# Side-chain requirements at a nanobody–peroxiredoxin interface

Target, a thioredoxin-dependent peroxiredoxin from Flavobacteriales: MQNNNRTSLKSKLDEKKENFELKADDNKKRAYKEGQESVEKSGIVSSAKQVGEKAPNFTLNNALGQPVELNNYLKKGNVVLTWYRGGWCPYCNITLHELQQELPNFKANGATLIALTPELPDKSISTAEKHDLEFEVLSDLGNKIAKEYGIVFKLTDEVAEMYNKSFDMNGYNGDKSNELPLAATYIINKSGEIIYAFLDADYRNRAEPSEITAFLKKN

Starting nanobody binder: EVQLVESGGGLVQPGGSLRLSCAASGFTFIDYAMGWFRQAPGQEREFVALIYPGNGSTDYEDSAKGRFTISRDNAKNTVYLQMNSLKPEDTGVYFCAAIDPFEYDKTNMDYWGQGTQVTVSS

Predicted starting complex, target first:
């Protein structure tokens, strides 16, 4: 086993959380906290697809417009299926970078990594290029597949207004729904069964890449 | 490395105009909010204007409203400050700054330029 002296994804995400608490103005802190509480109170984590359930199949277009189907990957081995919110999200950017660093270990354990996002294809290709991503990044327009997984929530009006003013979230997604997926991570086996789920209402928490690898080694 | 390089400062009479430019490199410009701050001698650096990425929403300090216009050219990785109806109290060093707008808007910028001098005197 490798020595655990490496900086974890959680440590990097916690540093980002701490910087937000230090630097952001009180109105933004309040609005984001209330928005987070709204997601927690919605019951979305309990209603999302769980371990033991069948993973909904999908065919989605990648950034080049090519169709990619989940079940085709499942024929080859386990799939690590993860959502990110958008290239505008610093927590997503940190996570995608760390997933890329761990990707060789997923492959060594027979797994394919697929990322889904509500971003339009031109935005998802920009995100993949920014991080030199070597795994599939698929545009889930309108959160169609995320809705089948039960992981879609609607932003509070105040947070949506702040997001759209700050970076034009609607322009990233190509719609005005103000809906986002949880940053969920699933592991799906060859029979299409969900065998691992990371579900958290707090978008600042993410599945640890080394823990995904450890799970893959046992399963 | 990140670089923010200001230009366009100078000496101008009250009521005059200047256009400041800031050329940016070393980061993904279209993801960042870009801003201008100023510092008069013996005073703290103060916010002047900010322009967000995406649809280009703007914020201005009260004394700049109606006189100053911030704009950006994403193709050139450049932000501008058009300053009209200049007053002696606008004198100071003007700094270009950049910040990730997700968590911040006007405080604790991630990157700073070296500054350009603006002097308004009769």
């Amino acid at each position: 086993m490798q020595n655990n002296n490496r900086t974890s994804l959680k440590s990097k995400l916690d540093e980002k959380k701490e910087n937000f608490e230090l630097k952001a103005d009180d109105n933004k802190k309040r609005a984001y906290k209330e928005g987070q509480e709204s997601v927690e109170k919605s019951g979305i984590v309990s209603s999302a697809k769980q371990v033991g359930e069948k993973a909904p199949n999908f065919t989605l277009n990648n950034a080049l417009g090519q169709p990619v189907e989940l079940n085709n990957y499942l024929k080859k081995g386990n799939v690590v299926l993860t959502w990110y919110r958008g290239g505008w999200c610093p927590y997503c950017n940190i996570t995608l970078h760390e997933l890329q660093q761990e990707l060789p270990n997923f492959k060594a354990n027979g797994a394919t990594l697929i990322a889904l996002t509500p971003e339009l294809p031109d935005k998802s290709i920009s995100t993949a290029e920014k991080h030199d991503l070597e795994f599939e990044v698929l545009s889930d327009l309108g959160n169609k597949i995320a809705k089948e997984y039960g992981i879609v929530f609607k932003l509070t009006d105040e947070v949506a207004e702040m997001y759209n003013k700050s970076f034009d979230m609607n322009g990233y997604n190509g719609d005005k729904s103000n809906e986002l997926p949880l940053a969920a991570t699933y592991i799906i086996n060859k029979s299409g069964e969900i065998i691992y789920a990371f579900l958290d209402a707090d978008y600042r928490n993410r599945a640890e890449p080394s823990e995904i690898t450890a799970f893959l080694k046992k399963n | 490395e990140v670089q923010l390089v200001e230009s366009g400062g100078g000496l101008v009479q009250p009521g005059g105009s200047l256009r400041l430019s800031c050329a940016a490199s070393g980061f993904t410009f279209i993801d960042y909010a870009m801003g201008w701050f100023r510092q008069a001698p013996g005073q703290e650096r103060e916010f002047v204007a900010l322009i967000y990425p995406g649809n280009g929403s703007t914020d201005y300090e009260d004394s700049a409203k109606g006189r100053f216009t911030i704009s950006r050219d994403n193709a050139k990785n450049t932000v501008y400050l058009q300053m009209n109806s200049l007053k002696p109290e606008d004198t100071g060093v003007y700094f270009c700054a950049a910040i990730d707008p997700f968590e911040y808007d006007k405080t604790n910028m991630d990157y700073w330029g070296q500054g350009t001098q603006v002097t308004v005197s009769s």

The site on the target centers on a largely aromatic pocket formed by Y32, W88, P90, Y91, Y163, F167 and Y203. It is flanked by a lysine-rich stretch from K16 to K28 and by a helix end and loop from K165 to D168. In the starting binder, CDR3 places F102 in the pocket and runs along the lysine-rich stretch, CDR2 lies against the helix end, and CDR1 reaches target K130 and Y172.

However plausible, the structures and binding effects described here are computed predictions, not measurements. Each mutant is built on the running best, initially the starting binder, and compared with it. All substitutions are in the binder, and numbering is sequential along each chain rather than by an antibody scheme.

## The CDR1 edge, the pocket and its flanks

The substitution I30S is predicted to be harmless, with no clear gain. Neither isoleucine nor serine makes a lasting contact with the target from this CDR1 position, which probably explains the tolerance. Neighboring binder D31 loses its hydrogen bond to target Y172 at no evident cost. The starting binder remains the running best.

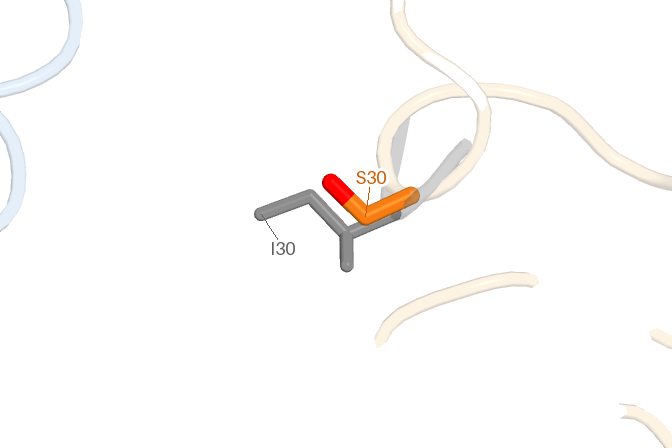
Binder I30S, with no target residue near enough to draw; close-ups show the old side chain in gray, the new one in orange and target residues in blue. The close-ups each come from a single predicted structure, whose polar contacts are dashed; a bond that most other predictions lack is treated as absent in the text.

N55Q+F102L is predicted to be very harmful. Beforehand, N55 in CDR2 rests against target D168, while F102 fills the pocket and makes a backbone hydrogen bond to target Y32. The mutant cannot be placed reliably on the target, so its contacts are unknown. Leucine may be a poor substitute for a flat ring among aromatic side chains, but its effect cannot be separated from that of N55Q.

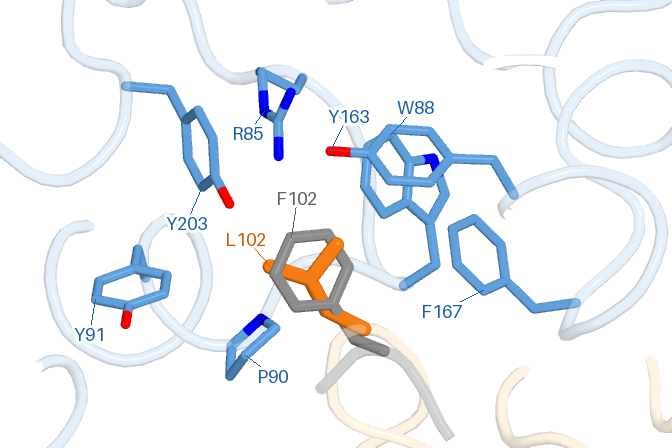
Binder F102L among target R85, W88, P90, Y91, Y163, F167 and Y203.

For P53E alone, the prediction is also severe harm. The CDR2 proline lies against target S166 and F167, whereas the glutamate mutant has no dependable binding geometry. A likely reason is that a carboxylate is poorly suited to a spot beside the target's nonpolar F167 and acidic D168.

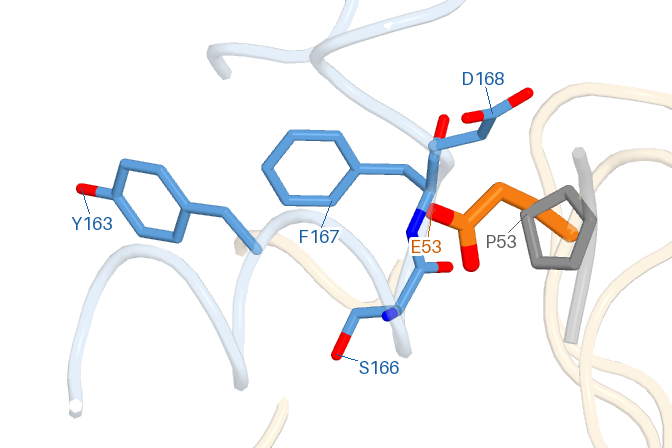
Binder P53E, overlaid on the earlier design's pose, with target Y163, S166, F167 and D168.

Combining D31N+N108D is predicted to be strongly harmful. Binder D31 forms a salt bridge with target K130 and a hydrogen bond to target Y172, but the neutral asparagine only grazes the tyrosine. In CDR3, the packing of N108 against target K23 dwindles to a marginal contact with aspartate, and binder F102 loses its backbone hydrogen bond to target Y32. The missing salt bridge is a plausible cause, although either substitution could contribute.

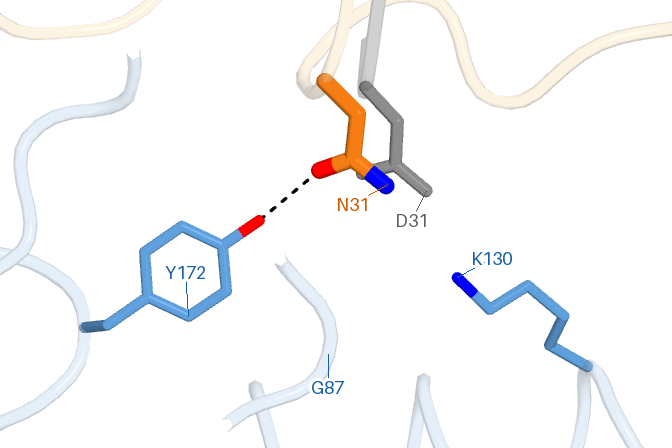
Binder D31N near target G87, K130 and Y172.

Y52G+E103Y has a large harmful effect in the prediction. Y52 in CDR2 normally covers target K165 and S166. E103 in CDR3 lies against target K16, F20 and Y91, pairing with the lysine's charge and hydrogen-bonding to the tyrosine. No trustworthy placement emerges for the mutant, perhaps because it gives up both a packing surface and a complementary charge. The running best is still the starting binder.

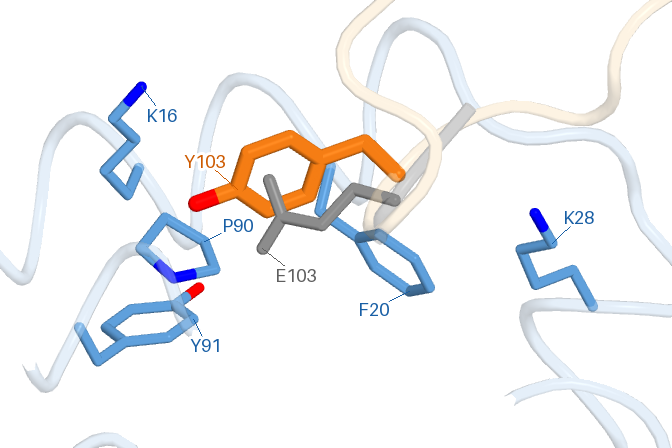
Binder E103Y with target K16, F20, K28, P90 and Y91.

## The loops facing target S166, K28 and the pocket

P53I+Y104G is predicted to be helpful and becomes the running best. Isoleucine keeps the proline's contact with target F167 but not with S166. Glycine gives up the tyrosine's packing against target K23 while retaining the backbone hydrogen bond to target K28, which needs no side chain. Binder D31 also loses its bond to target Y172. These changes are all losses, so the contacts do not explain the gain.

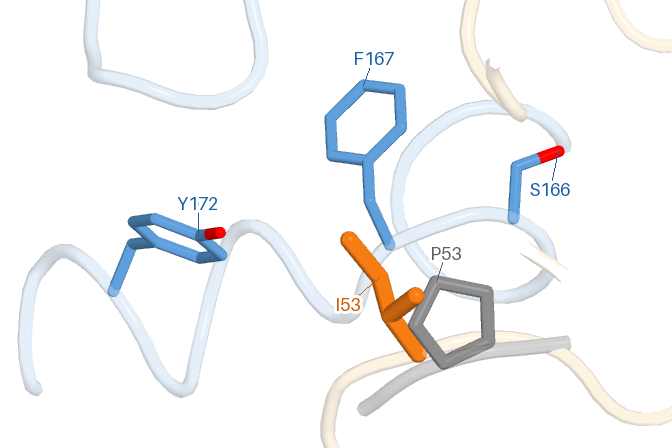
Binder P53I beside target S166, F167 and Y172.

The reversion I53P comes out as harmless in the prediction, leaving the design about level. Proline again touches both S166 and F167 of the target, where isoleucine meets only F167. Because this mutant differs from the starting binder by Y104G alone, the preceding gain probably comes from the glycine, which may let CDR3 settle more easily. The running best keeps I53 and G104.

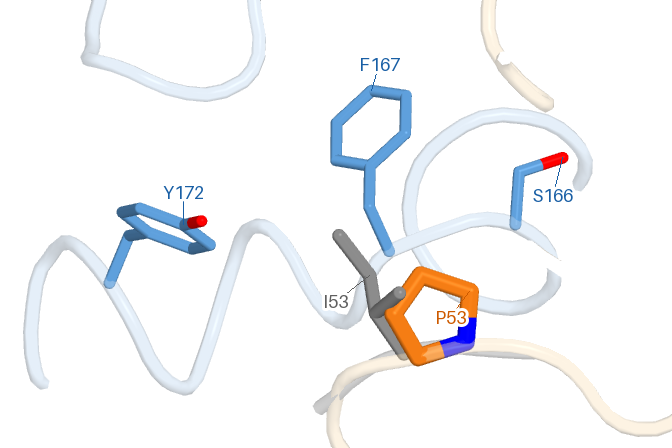
Binder I53P beside target S166, F167 and Y172.

F102V+E103F is predicted to be highly harmful. The short valine reaches only target P90 and F167, losing the rest of the pocket and the backbone hydrogen bond to target Y32. Binder F103 spreads across target K16, N19, F20, P90 and Y91 and gains a main-chain hydrogen bond with target A24, but cannot form the glutamate's salt bridge. An aromatic ring next door apparently does not compensate for an underfilled pocket and a lost charge pair.

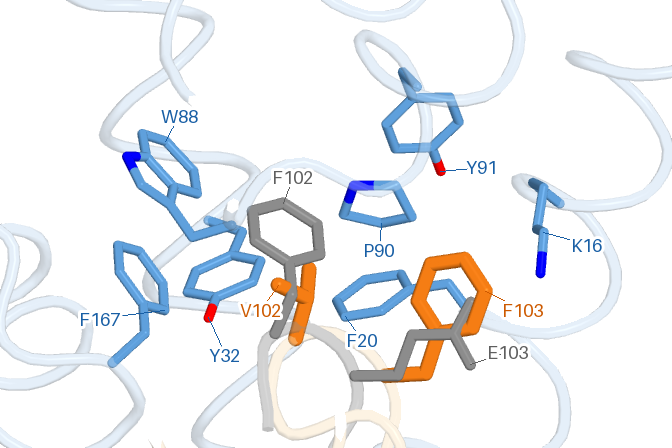
Binder F102V+E103F with target K16, F20, Y32, W88, P90, Y91 and F167.

With I53T+T107N the predicted effect is helpful, and both substitutions join G104 in the running best. Threonine trades the isoleucine's packing on target F167 for hydrogen bonds to the backbone of target S166, through both its main chain and its hydroxyl. This chemistry suits a helix end, where backbone groups often lack partners. Binder N107 just brushes target D25, whereas T107 has no stable contact.

Elsewhere, binder E103 gains packing and a hydrogen bond with target Y91 while losing its packing on K16. The like-charge approach of binder D105 to target D25 disappears, as does a salt bridge from binder D110 to target K23. The threonine's bonds are an attractive explanation, but neither substitution is tested alone.

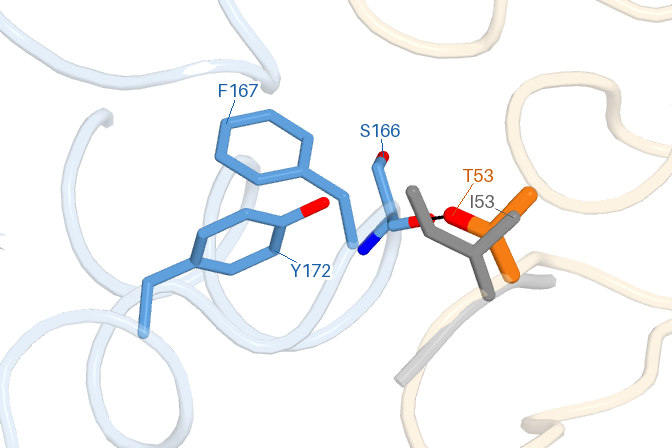
Binder I53T with target S166, F167 and Y172.

## The helix end and the pocket rim

G54M+D59E, both in CDR2, is predicted to be very harmful. Glycine scarcely meets target F167 and D168, while methionine extends over target K123, F167 and Y172. Glutamate preserves the aspartate's salt bridge with target K165. However, binder T53 loses its hydrogen bonds to target S166, binder E103 loses its bond to target Y91, and the charge of binder D105 again approaches target D25. The larger side chains may shift the binder enough to outweigh the added packing.

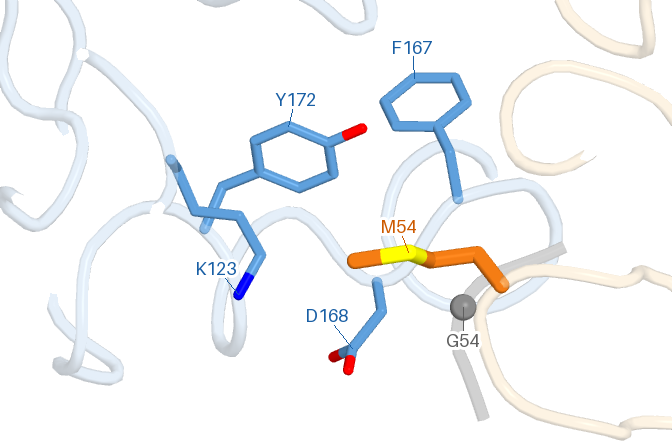
Binder G54M with target K123, F167, D168 and Y172.

In CDR3, G104L+D105N is predicted to be harmful. Leucine keeps the backbone hydrogen bond to target K28 but adds no packing. Binder D105 lies against target D25 and bonds to its backbone, whereas asparagine bonds to the backbone of target K23 and rests on K23 and A24. Binder E103 loses contact with target Y91, and binder T53 loses its main-chain bond with target S166. A preference for glycine at 104 would fit the earlier tyrosine result, though D105N may share responsibility.

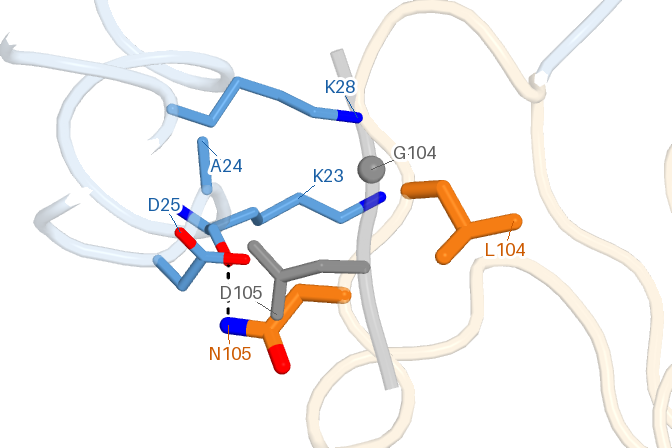
Binder G104L+D105N along target K23, A24, D25 and K28.

The prediction for S57Y+F102Y is harmful as well. In CDR2, tyrosine leans on target K165, which serine hardly reaches. Binder Y102 keeps the phenylalanine's pocket contacts and adds a hydrogen bond to target Y203. Against these gains, binder D59 loses its salt bridge with target K165, binder E103 leaves target Y91, and the like charges of binder D105 and target D25 draw closer. The new contacts seem to come at the expense of existing ones.

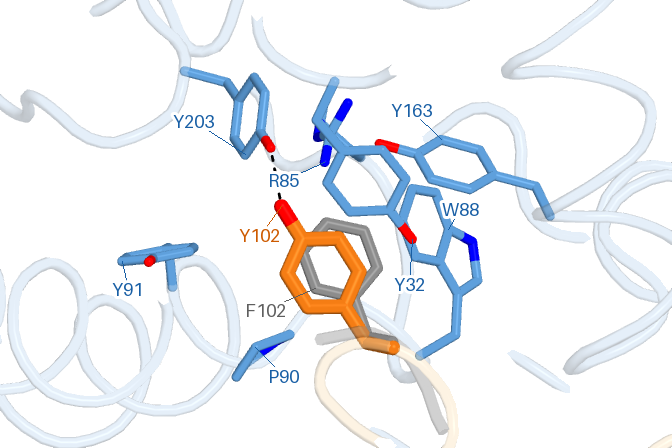
Binder F102Y among target Y32, R85, W88, P90, Y91, Y163 and Y203.

S57N is predicted to be harmless but no improvement, and it is not carried forward. Asparagine turns the serine's marginal contact into a hydrogen bond to the backbone of target K165. Binder T28, T53 and E103 also gain packing on target K130, F167 and K16, respectively. The extra contacts bring no clear benefit, possibly in part because a surface hydrogen bond merely replaces one to water.

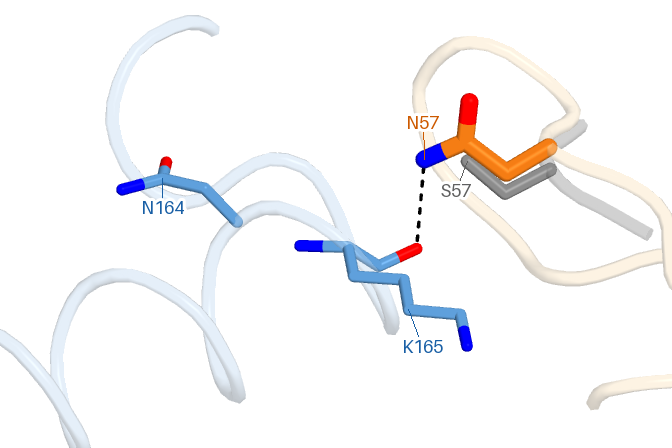
Binder S57N next to target N164 and K165.

On its own, G54M is predicted to be harmful. Methionine again reaches target K123, F167 and Y172 from a position where glycine makes little contact, and binder D105 again nears the like charge of target D25. Glycine may allow a turn or a close approach that methionine hinders. The harm is smaller than with G54M+D59E, and binder T53 keeps its hydrogen bonds, suggesting that D59E adds a cost in that pair.

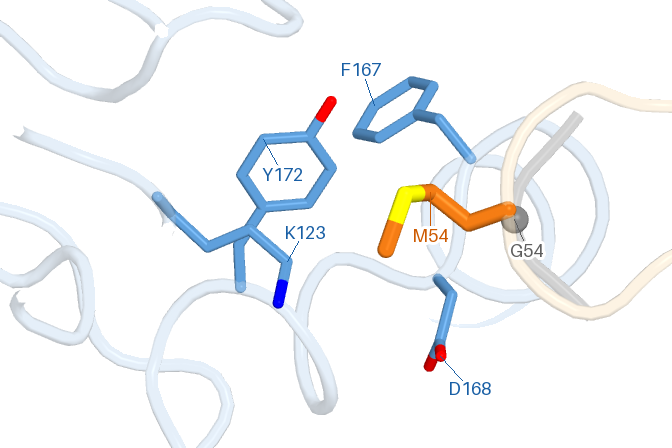
Binder G54M as a single substitution, with target K123, F167, D168 and Y172.

## CDR3 and its neighbors in CDR2

P101S is predicted to be helpful and enters the running best alongside T53, G104 and N107. The CDR3 proline sits against target S166 and makes a backbone hydrogen bond to target K28, while serine only skims target K28, S166 and F167.

The gains appear in other loops. Binder G54 forms a main-chain hydrogen bond with target S166, binder S57 bonds to the backbone of target K165, and binder D31 recovers its bond to target Y172. Meanwhile, target K165 loses its packing with binder Y52 and its salt bridge with binder D59. Removing the rigid proline ring may let CDR2 reseat against the backbone of the helix end.

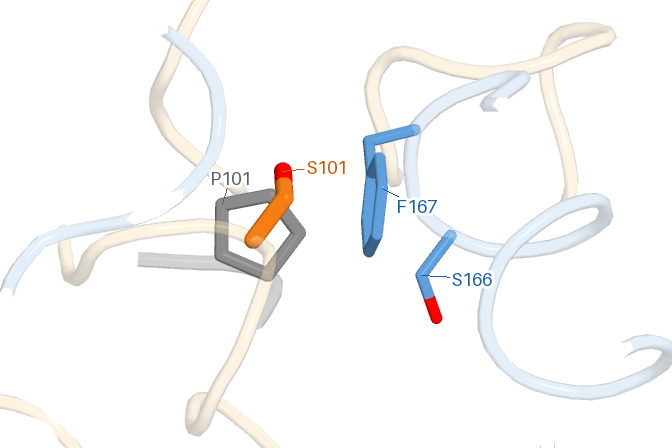
Binder P101S near target S166 and F167.

A strongly harmful effect is predicted for D105Y. Aspartate fits against target A24 and D25 and hydrogen-bonds to the D25 backbone, whereas tyrosine makes only glancing contact with target K23 and D25. Binder D31, S57 and E103 lose their hydrogen bonds to target Y172, K165 and Y91, respectively, and restored salt bridges to target K165 and K23 do not compensate. The position appears to need a compact side chain that can bond to this target loop.

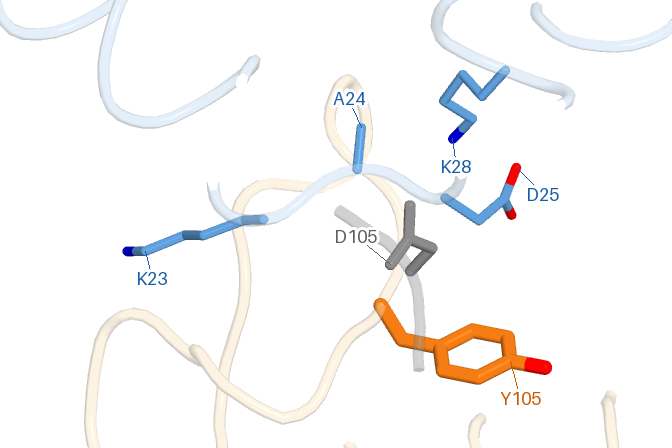
Binder D105Y along target K23, A24, D25 and K28.

S57Y+F102Y, now made on the running best that contains S101, is predicted to be very harmful. Binder Y57 still touches target K165 but lacks the serine's hydrogen bond to its backbone. Binder Y102 again bonds to target Y203, yet loses packing on target W88 and Y163 and the backbone bond to Y32. Binder T53 also loses its hydrogen bonds to target S166. The pair costs more than before, perhaps because the reseated loops leave less room for added bulk.

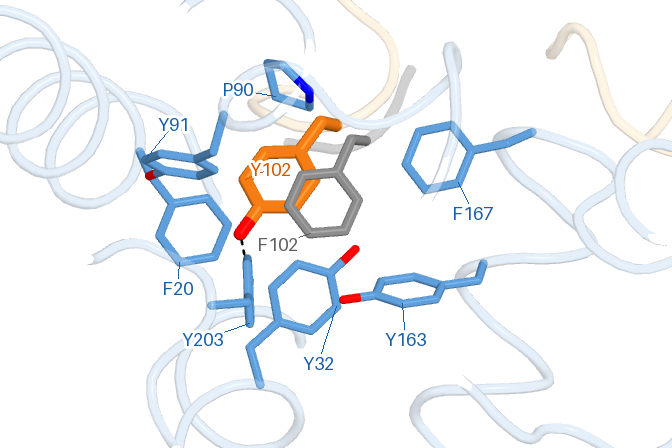
Binder F102Y among target F20, Y32, P90, Y91, Y163, F167 and Y203.

## The whole interface

The best design overall carries P53T+P101S+Y104G+T107N. Together these substitutions are predicted to be very helpful relative to the starting binder, and the interface is modelled with confidence.

Final nanobody sequence: EVQLVESGGGLVQPGGSLRLSCAASGFTFIDYAMGWFRQAPGQEREFVALIYTGNGSTDYEDSAKGRFTISRDNAKNTVYLQMNSLKPEDTGVYFCAAIDSFEGDKNNMDYWGQGTQVTVSS

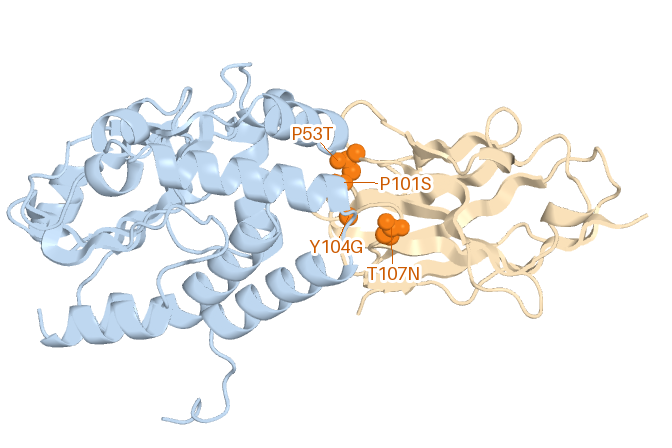
The whole final complex, with the target in pale blue, the binder in pale orange and the side chains that differ from the start as orange spheres.

The predictions favor a binder that anchors F102 in the target's aromatic pocket and surrounds it with polar contacts. Acidic side chains meet the target's lysines, with binder D100 and E103 pairing with K16, and binder D31 with K130. Every mutant that replaces binder D31, F102 or E103 fares worse, although each also carries another substitution.

Around that anchor, the predictions favor small residues and hydrogen bonds to the target's backbone. Binder T53, G54 and S57 engage target K165 and S166, apparently aided by serine in place of proline at binder position 101. Binder G104 meets target K28 through its main chain, and binder D105 holds the backbone of target D25. Binder position 30 tolerates serine and position 57 asparagine, while the contribution of N107 remains unresolved.

The substitutions to avoid, by these predictions, are glutamate at 53, bulky residues at 54 or 105, and tyrosines at 57 and 102 together, with smaller aliphatic residues at 102 also suspect. Extra packing from a larger side chain is not favored when it unsettles the hydrogen bonds on either side of the pocket.